# Tuning an antibody Fv against a Eubacteriales poly(A) polymerase

The starting design is an antibody Fv that sits across a helical stretch of its target and the loop leading into it. The target is poly(A) polymerase from Eubacteriales, possibly just one domain of it.

Target sequence: MKVSNIKDIEKFFEVVDSCSGKVELVTGEGDRLNLKSKLSQYVSLANIFSGGEIPELEIVAYEKEDIDKLLSFMING

Starting design: VH: EVQLQESGPSLVKPSQTLSLTCSVTGDSTRGDQVSWIRKFPGNKLEYMGYILRDGNKNYHPSLKSRISITRDTSKNQHYLQLSSVTTEDTATYYCANVLLEYWGEGTLVTVSA VL: DIVLTQSPATLSVTPGDSVSLSCRASQSIGEVLHWYQQKSHESPRLLIKYADELESGIPSRFSGSGSGTDFTLSINSVETEDFGMYFCQQEDDPLVTFGGGTKLEIK

Folding the sequences together gives this model.
């Protein structure tokens, strides 16, 4: 799923932490960051907040329950 | 596509400050975030700390009082300083991209009187 | 701190043997466990990330498995270039830690 406007990054990572399977962040530059790694989450935050503009992000999950959680977060906000 | 190279003196006296430079070439978008790691005699690896793109740093708790990681983005260089060294700091020192995918060649630093 | 305990410390084998190297974490780390190889006079080389994802360019005789606290690196039919040190590394904590290593040596 593609996302360009995540307003609450901390809440987003709380949802990711609740997922049981792999959740990846794919940037427009093709980098894939596995967000189950806490270090990768910190790298992602540093990238997002240092760039000035938030690039289009692709969030990929592989478990149905995880996909449902992430879609619900994106819709509700 | 990222290349990292450590440089600095190979011999440091006890109580002095160990200072190393990591020069990064290639993909600059990955080279502005670096981890430092050292390998002791006996093949034990110790993660020392990192610097992120936004300047945030984190250090191994056992080193926190003696370590400084900094960078000069205009030179694509990162710097490690470790103060008050002892012979127990003798190790091969590596820099790597922050996620440890690409490692420098390493540089042996011996701390000896 | 998350402690990674690798066993055995040394494993002596003949080329062609199949082997398994163990890494045990002091607490659950999910699948956030990576494996490295380090040969003499070389830098560590990433083999496996996230317990079972083979890194590009690594021969298929290497594989990884496990989750939680117990992880295994397997080498099917060891080749002469495989001898060296093997380390596990966790990344579930942003201050990463390494295992003590397993030395794979020729019998």
């Amino acid at each position: 799923m593609k996302v360009s406007n995540i307003k609450d990054i901390e809440k987003f990572f709380e949802v990711v932490d609740s997922c049981s399977g792999k959740v990846e962040l794919v940037t427009g530059e093709g980098d894939r960051l596995n967000l189950k790694s806490k270090l990768s989450q910190y790298v992602s935050l540093a990238n997002i907040f240092s760039g000035g503009e938030i690039p289009e992000l692709e969030i990929v999950a592989y478990e149905k329950e995880d996909i449902d959680k992430l879609l619900s977060f994106m819709i509700n906000g | 596509e990222v290349q990292l190279q450590e440089s600095g003196p190979s011999l440091v006296k006890p109580s002095q400050t160990l200072s190393l430079t990591c020069s990064v070439t290639g993909d600059s978008t990955r080279g502005d975030q670096v981890s430092w790691i050292r390998k002791f005699p006996g093949n034990k690896l110790e993660y020392m700390g990192y610097i992120l793109r936004d300047g945030n740093k984190n250090y191994h708790p056992s080193l926190k009082s003696r370590i400084s990681i900094t960078r000069d983005t205009s030179k694509n260089q990162h710097y490690l300083q470790l103060s008050s060294v002892t012979t127990e700091d003798t190790a091969t020192y590596y820099c790597a991209n922050v996620l440890l995918e690409y490692w420098g060649e390493g540089t042996l630093v011996t701390v000896s009187a | 701190d998350i402690v990674l305990t690798q066993s055995p410390a040394t494993l002596s084998v003949t080329p062609g043997d199949s082997v398994s190297l163990s890494c045990r974490a002091s607490q659950s780390i999910g699948e956030v466990l990576h494996w490295y190889q380090q040969k003499s006079h070389e830098s560590p080389r990433l083999l496996i990330k996230y317990a079972d994802e083979l890194e590009s360019g690594i021969p298929s005789r290497f594989s990884g498995s496990g989750s939680g606290t117990d992880f295994t690196l397997s080498i099917n039919s060891v080749e002469t270039e495989d001898f060296g040190m093997y380390f596990c590394q966790q990344e579930d904590d942003p201050l990463v830690t390494f295992g003590g290593g397993t030395k794979l040596e020729i019998k």

Binder residues carry H: or L: for the heavy or light chain, target residues have no prefix, and numbering is sequential along each chain. All structures and binding outcomes here are computed, not measured.

The heavy chain covers the helix. H:Y50 and H:L99 lie against L39, H:V98 against V43, and H:L52 against Y42 and A46, while H:Q33 and H:R53 hydrogen-bond to N47. The light chain holds the loop and the start of the helix, with L:E91 bonding to S37 and the K38 backbone. Salt bridges join H:R30 to D31 and L:E53 to K22. This design is the first reference, meaning the best so far, on which new mutations are made.

## H:D54N and L:P94A

The binder with H:D54N and L:P94A is predicted to match the reference, which stays. The asparagine still rests on A46, although H:R53 leaves it. The alanine keeps Y42 but gives up K38, so neither lost contact looks essential.

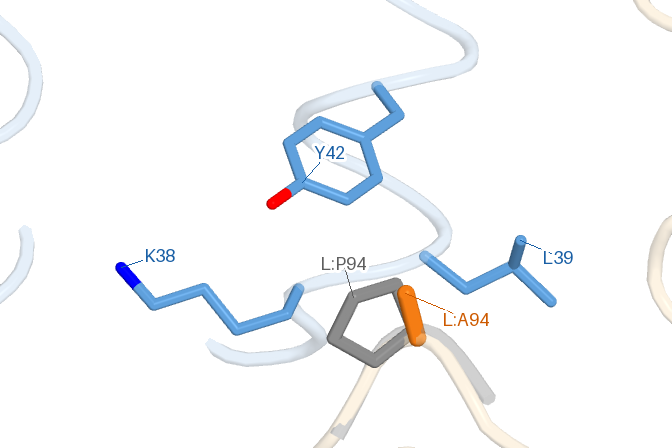
L:P94A beside K38, L39 and Y42, with the old side chain gray, the new one orange and target residues blue. Dashes in these pictures mark polar contacts in a single prediction; the text goes by what most predictions agree on, which may be fewer bonds.

## H:R53Y and L:Y50T

With H:R53Y and L:Y50T, the modelled binder underperforms the reference. The arginine reached A46, N47 and S50, and the light-chain tyrosine covered N34 and S37. Disturbing both patches may be the cost, but the new complex is too uncertain to read.

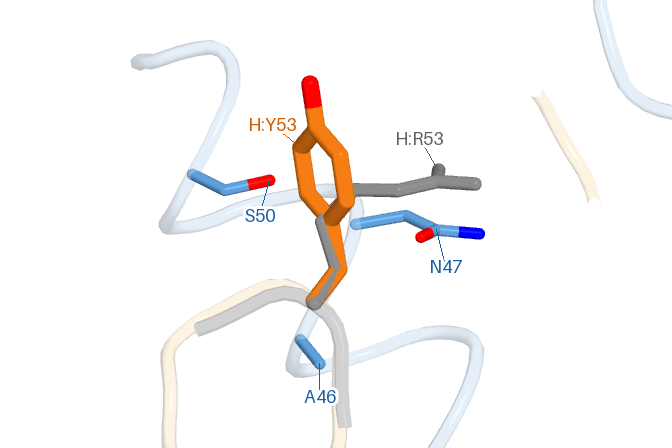
H:R53Y with A46, N47 and S50.

## H:D54E and L:V32E

The H:D54E, L:V32E variant is predicted to bind far worse, and it cannot be placed reliably. One mutation lengthens the acid beside A46, and the other puts a charge where valine lay against K36 and S37. Either glutamate could be hard to accommodate.

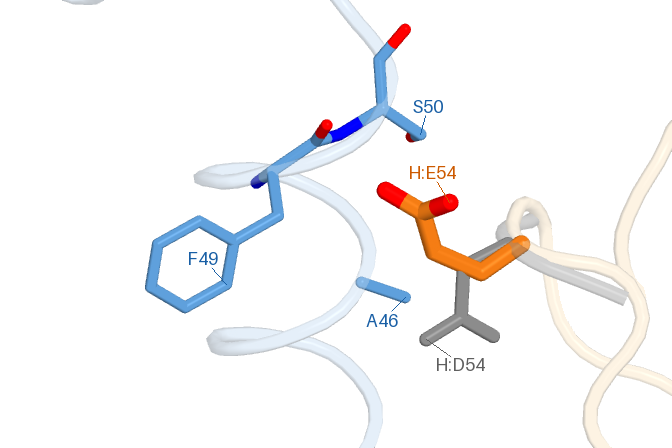
H:D54E with A46, F49 and S50.

## H:R30F and H:L52G

H:R30F with H:L52G is expected to weaken binding. Phenylalanine trades the D31 salt bridge for contact with L33, V43 and S44. Glycine lets go of Y42 and A46, and H:R53 slips off A46 and S50. The new packing apparently does not repay these losses.

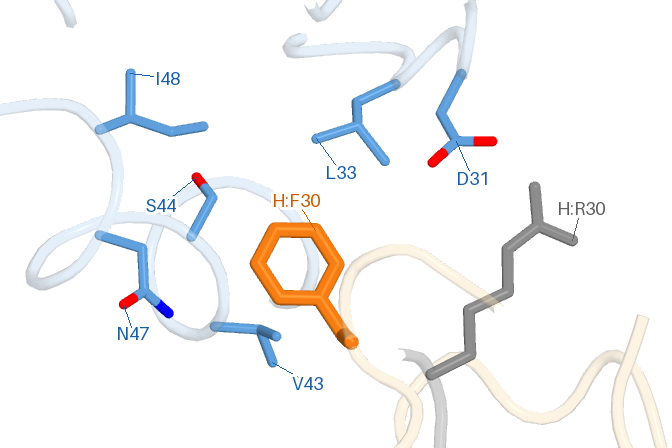
H:R30F among D31, L33, V43 and S44.

## L:Y50M and L:P94D

The binder with L:Y50M and L:P94D is computed to equal the reference, so the starting design stands. Methionine keeps N34 but loses S37, while the aspartate leaves K38 and hydrogen-bonds to Y42. The L:E91 backbone bond to S37 and the H:R53 contact with A46 also go. Gains and losses may cancel.

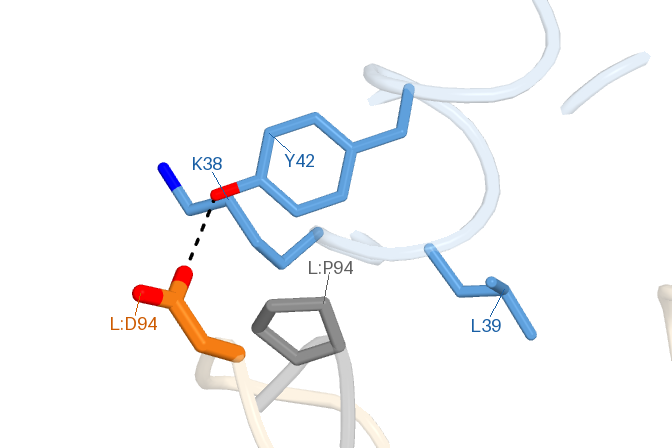
L:P94D with K38, L39 and Y42.

## L:E91D and L:P94D

With L:E91D and L:P94D, the binder is predicted to outperform the reference, and both mutations carry forward. The shorter L:D91 loses the backbone bond to S37 but keeps its other bonds to S37 and K38, and L:D94 again bonds to Y42. Although H:R53 packs less, H:Y50 gains Y42, H:L99 gains V43 and L:V96 gains L39. The shorter acid may let the helix settle closer, though it is not tested alone.

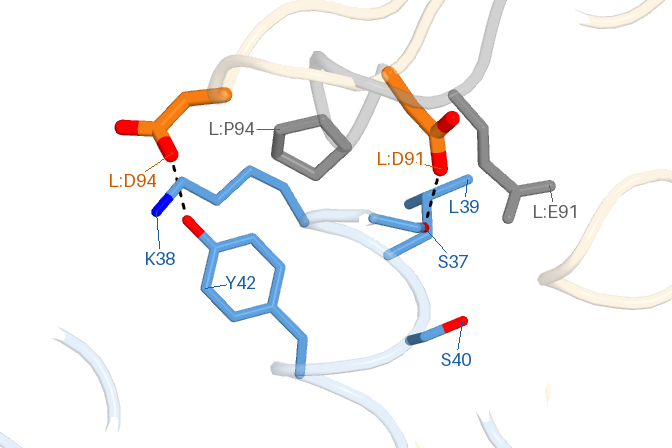
L:E91D and L:P94D with S37, K38, L39, S40 and Y42.

## H:Y50F and H:N58L

The H:Y50F, H:N58L variant is predicted to bind better and becomes the reference. Phenylalanine keeps L39 and Y42 without the hydroxyl, and leucine reaches Y42 where asparagine made no lasting contact. H:L100 now meets L39, and L:D91 bonds to the L39 backbone, while H:R53 exchanges its N47 hydrogen bond for packing. A more hydrophobic wall plausibly suits the target's leucine and aromatic ring.

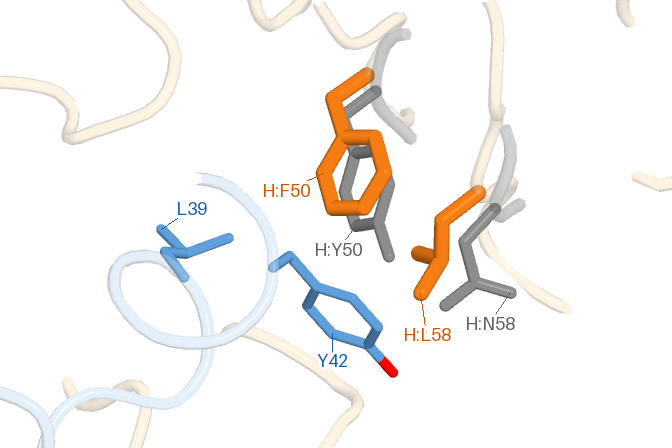
H:Y50F and H:N58L with L39 and Y42.

## H:V98N and L:V96T

H:V98N with L:V96T is expected to weaken binding greatly. Both valines lay against L39, and H:V98 against V43 too, whereas their replacements only graze these residues. Polar groups here probably shed water without finding a hydrogen-bond partner in return.

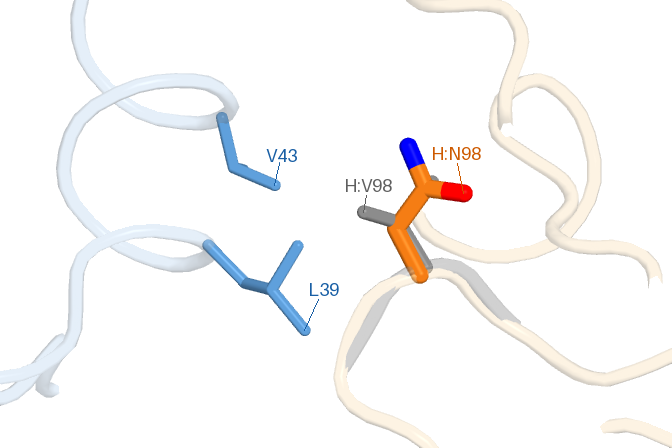
H:V98N with L39 and V43.

## H:Q33S, H:L99F, L:E31D and L:V32S

The binder with H:Q33S, H:L99F, L:E31D and L:V32S is predicted to fall far below the reference, with no dependable structure to inspect. H:Q33 and L:E31 made little or no contact, so suspicion falls on the added bulk against L39, S40 and V43, or on losing the valine against K36 and S37.

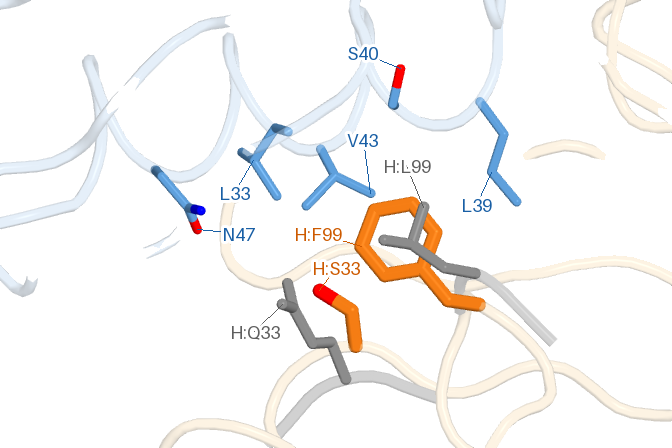
H:L99F and H:Q33S with L33, L39, S40, V43 and N47.

## H:L99F, L:V32A, L:Y50W and L:D94N

Given H:L99F, L:V32A, L:Y50W and L:D94N, the modelled binder underperforms the reference by a wide margin. The larger rings reach further, phenylalanine to L33 and tryptophan to K36. But alanine scarcely meets the loop, asparagine loses the Y42 hydrogen bond, and L:D91 loses its bond to S37. H:L58 and H:L100 also come off the helix. Extra contact, even with new backbone bonds, seems a poor substitute for the earlier fit.

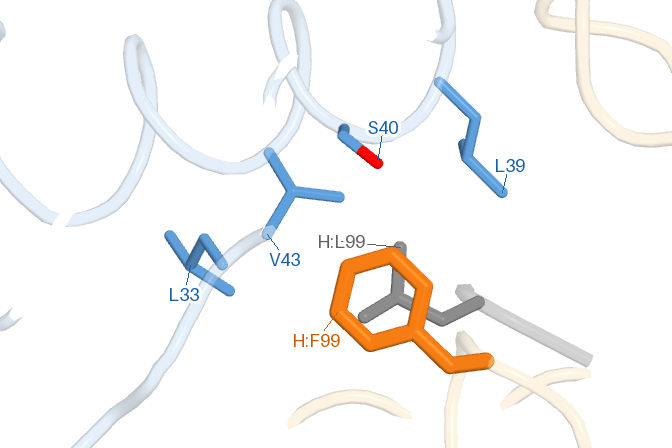
H:L99F with L33, L39, S40 and V43.

## H:L52I and H:L100F

The H:L52I, H:L100F variant is computed to bind worse. Isoleucine still meets Y42 and A46, and phenylalanine still meets L39. H:L99 loses S40 while H:R53 regains its N47 bond, so the contacts do not clearly explain the drop.

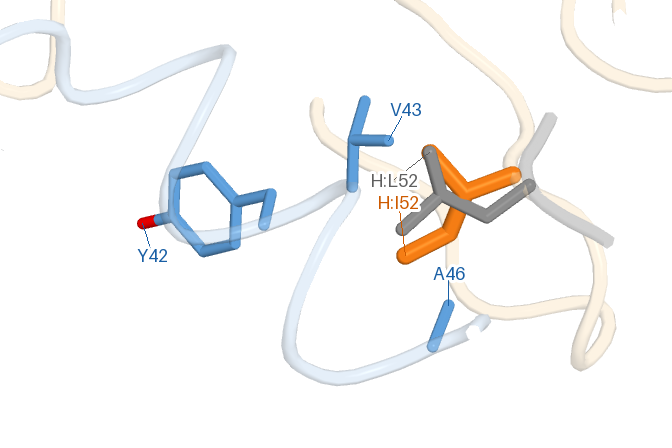
H:L52I with Y42, V43 and A46.

## H:V34L, H:L52T, L:D92Y and L:D93S

Together, H:V34L, H:L52T, L:D92Y and L:D93S are expected to improve binding, and this design becomes the reference. Their own contacts hardly change: threonine keeps Y42 and A46, H:L34 has no stable target contact, and the light-chain pair only brushes the lysines K36 and K38. Elsewhere, H:Q33 and H:R53 gain hydrogen bonds to N47, as does L:Y50 to S40, while the H:R30 salt bridge and the H:R53 packing on N47 go. The benefit may be an indirect reseating, which no single mutation can claim.

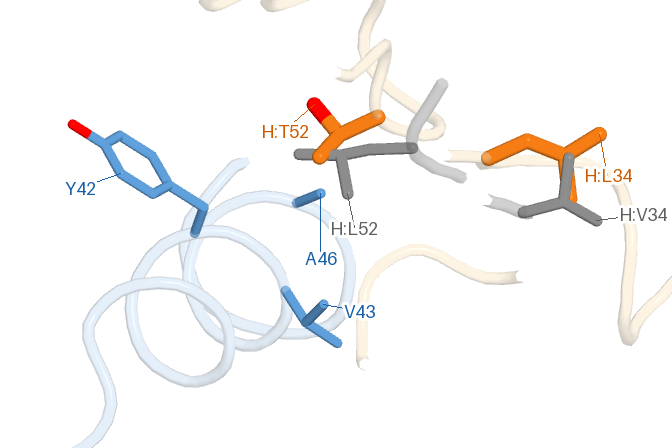
H:L52T and H:V34L with Y42, V43 and A46.

## H:V98L, H:L99R, H:L100T and L:D91F

The binder with H:V98L, H:L99R, H:L100T and L:D91F is predicted to trail the reference badly. It adopts a different pose, with arginine bonding to the backbone of S4, N5 and M74, and phenylalanine lying against F73 and N76. These mutations probably dismantle both the nonpolar seat for L39 and the polar grip on S37.

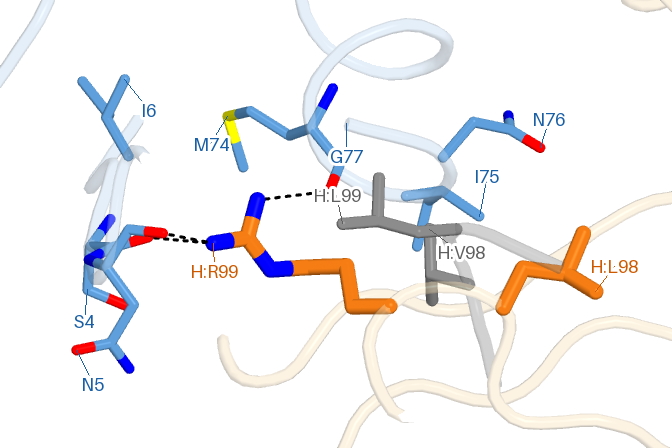
H:L99R and H:V98L near S4, N5, M74, I75 and N76, with the old binder laid onto the new pose.

## H:L34V, H:F50Y, L:D91E and L:Y92D

With H:L34V, H:F50Y, L:D91E and L:Y92D, all returns to starting residues, predicted binding is far below the reference. The glutamate lacks the bond to the L39 backbone, H:T52 and H:L58 lose Y42, and H:V98 loses L39. Even modest additions, such as a hydroxyl or a methylene, may loosen their neighbours' packing.

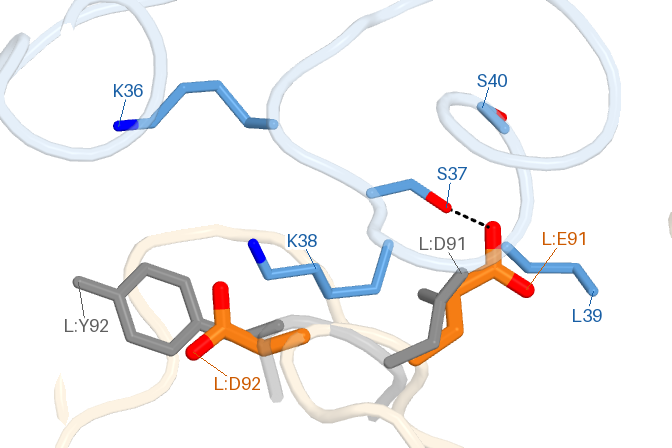
L:D91E and L:Y92D with K36, S37, K38, L39 and S40.

## H:R53S and H:K57T

The H:R53S, H:K57T variant is predicted to bind about equally, so the reference stays. Serine bonds to N47 as arginine did, though H:Q33 loses its own bond there. Neither residue at H:57 holds the target. A long, charged side chain seems unnecessary at H:53.

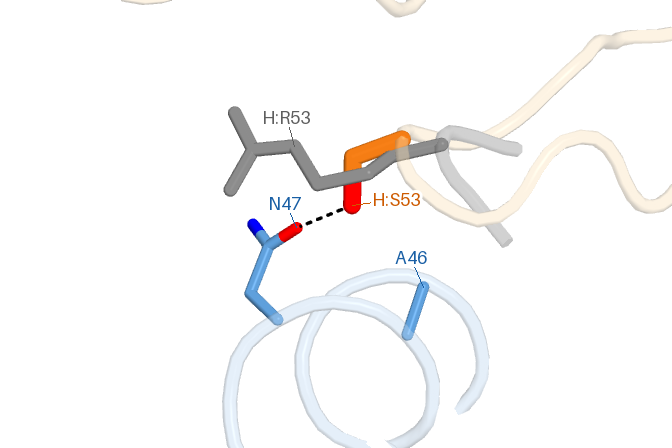
H:R53S with A46 and N47.

## The final design and what the target wants

The best design carries H:V34L, H:Y50F, H:L52T, H:N58L, L:E91D, L:D92Y, L:D93S and L:P94D. It is predicted to bind far better than the start, with a confidently modelled interface.

Final design: VH: EVQLQESGPSLVKPSQTLSLTCSVTGDSTRGDQLSWIRKFPGNKLEYMGFITRDGNKLYHPSLKSRISITRDTSKNQHYLQLSSVTTEDTATYYCANVLLEYWGEGTLVTVSA VL: DIVLTQSPATLSVTPGDSVSLSCRASQSIGEVLHWYQQKSHESPRLLIKYADELESGIPSRFSGSGSGTDFTLSINSVETEDFGMYFCQQDYSDLVTFGGGTKLEIK

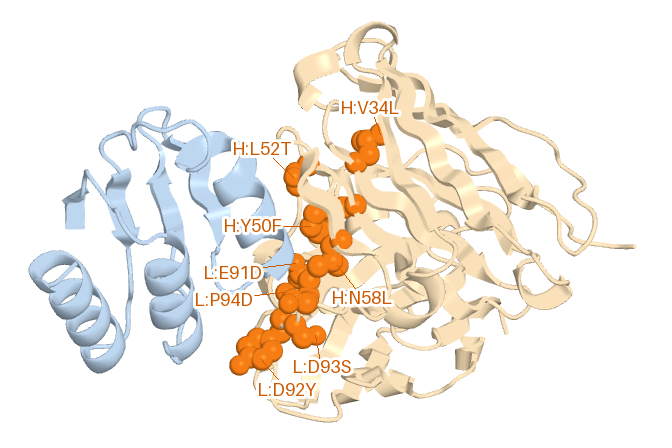
The final complex, with the target pale blue, the binder pale orange and side chains that differ from the start as orange spheres.

The predictions favor a hydrophobic cradle for L39, Y42 and V43, built from phenylalanine at H:50, leucine at H:58, H:99 and H:100, and valine at H:98 and L:96. Around it they favor well-placed polar groups: aspartate at L:91 for S37 and the adjoining backbone, aspartate at L:94 for Y42, and a hydrogen-bonding residue at H:53 for N47. Threonine serves at H:52, while L:V32 and L:Y50 cover the loop.

They disfavor designs that put polar or charged residues into the cradle, enlarge H:99 or H:100 to phenylalanine, strip the side chain from H:52, or replace L:V32. Because these mutations all come in combinations, each preference at a single position remains an inference.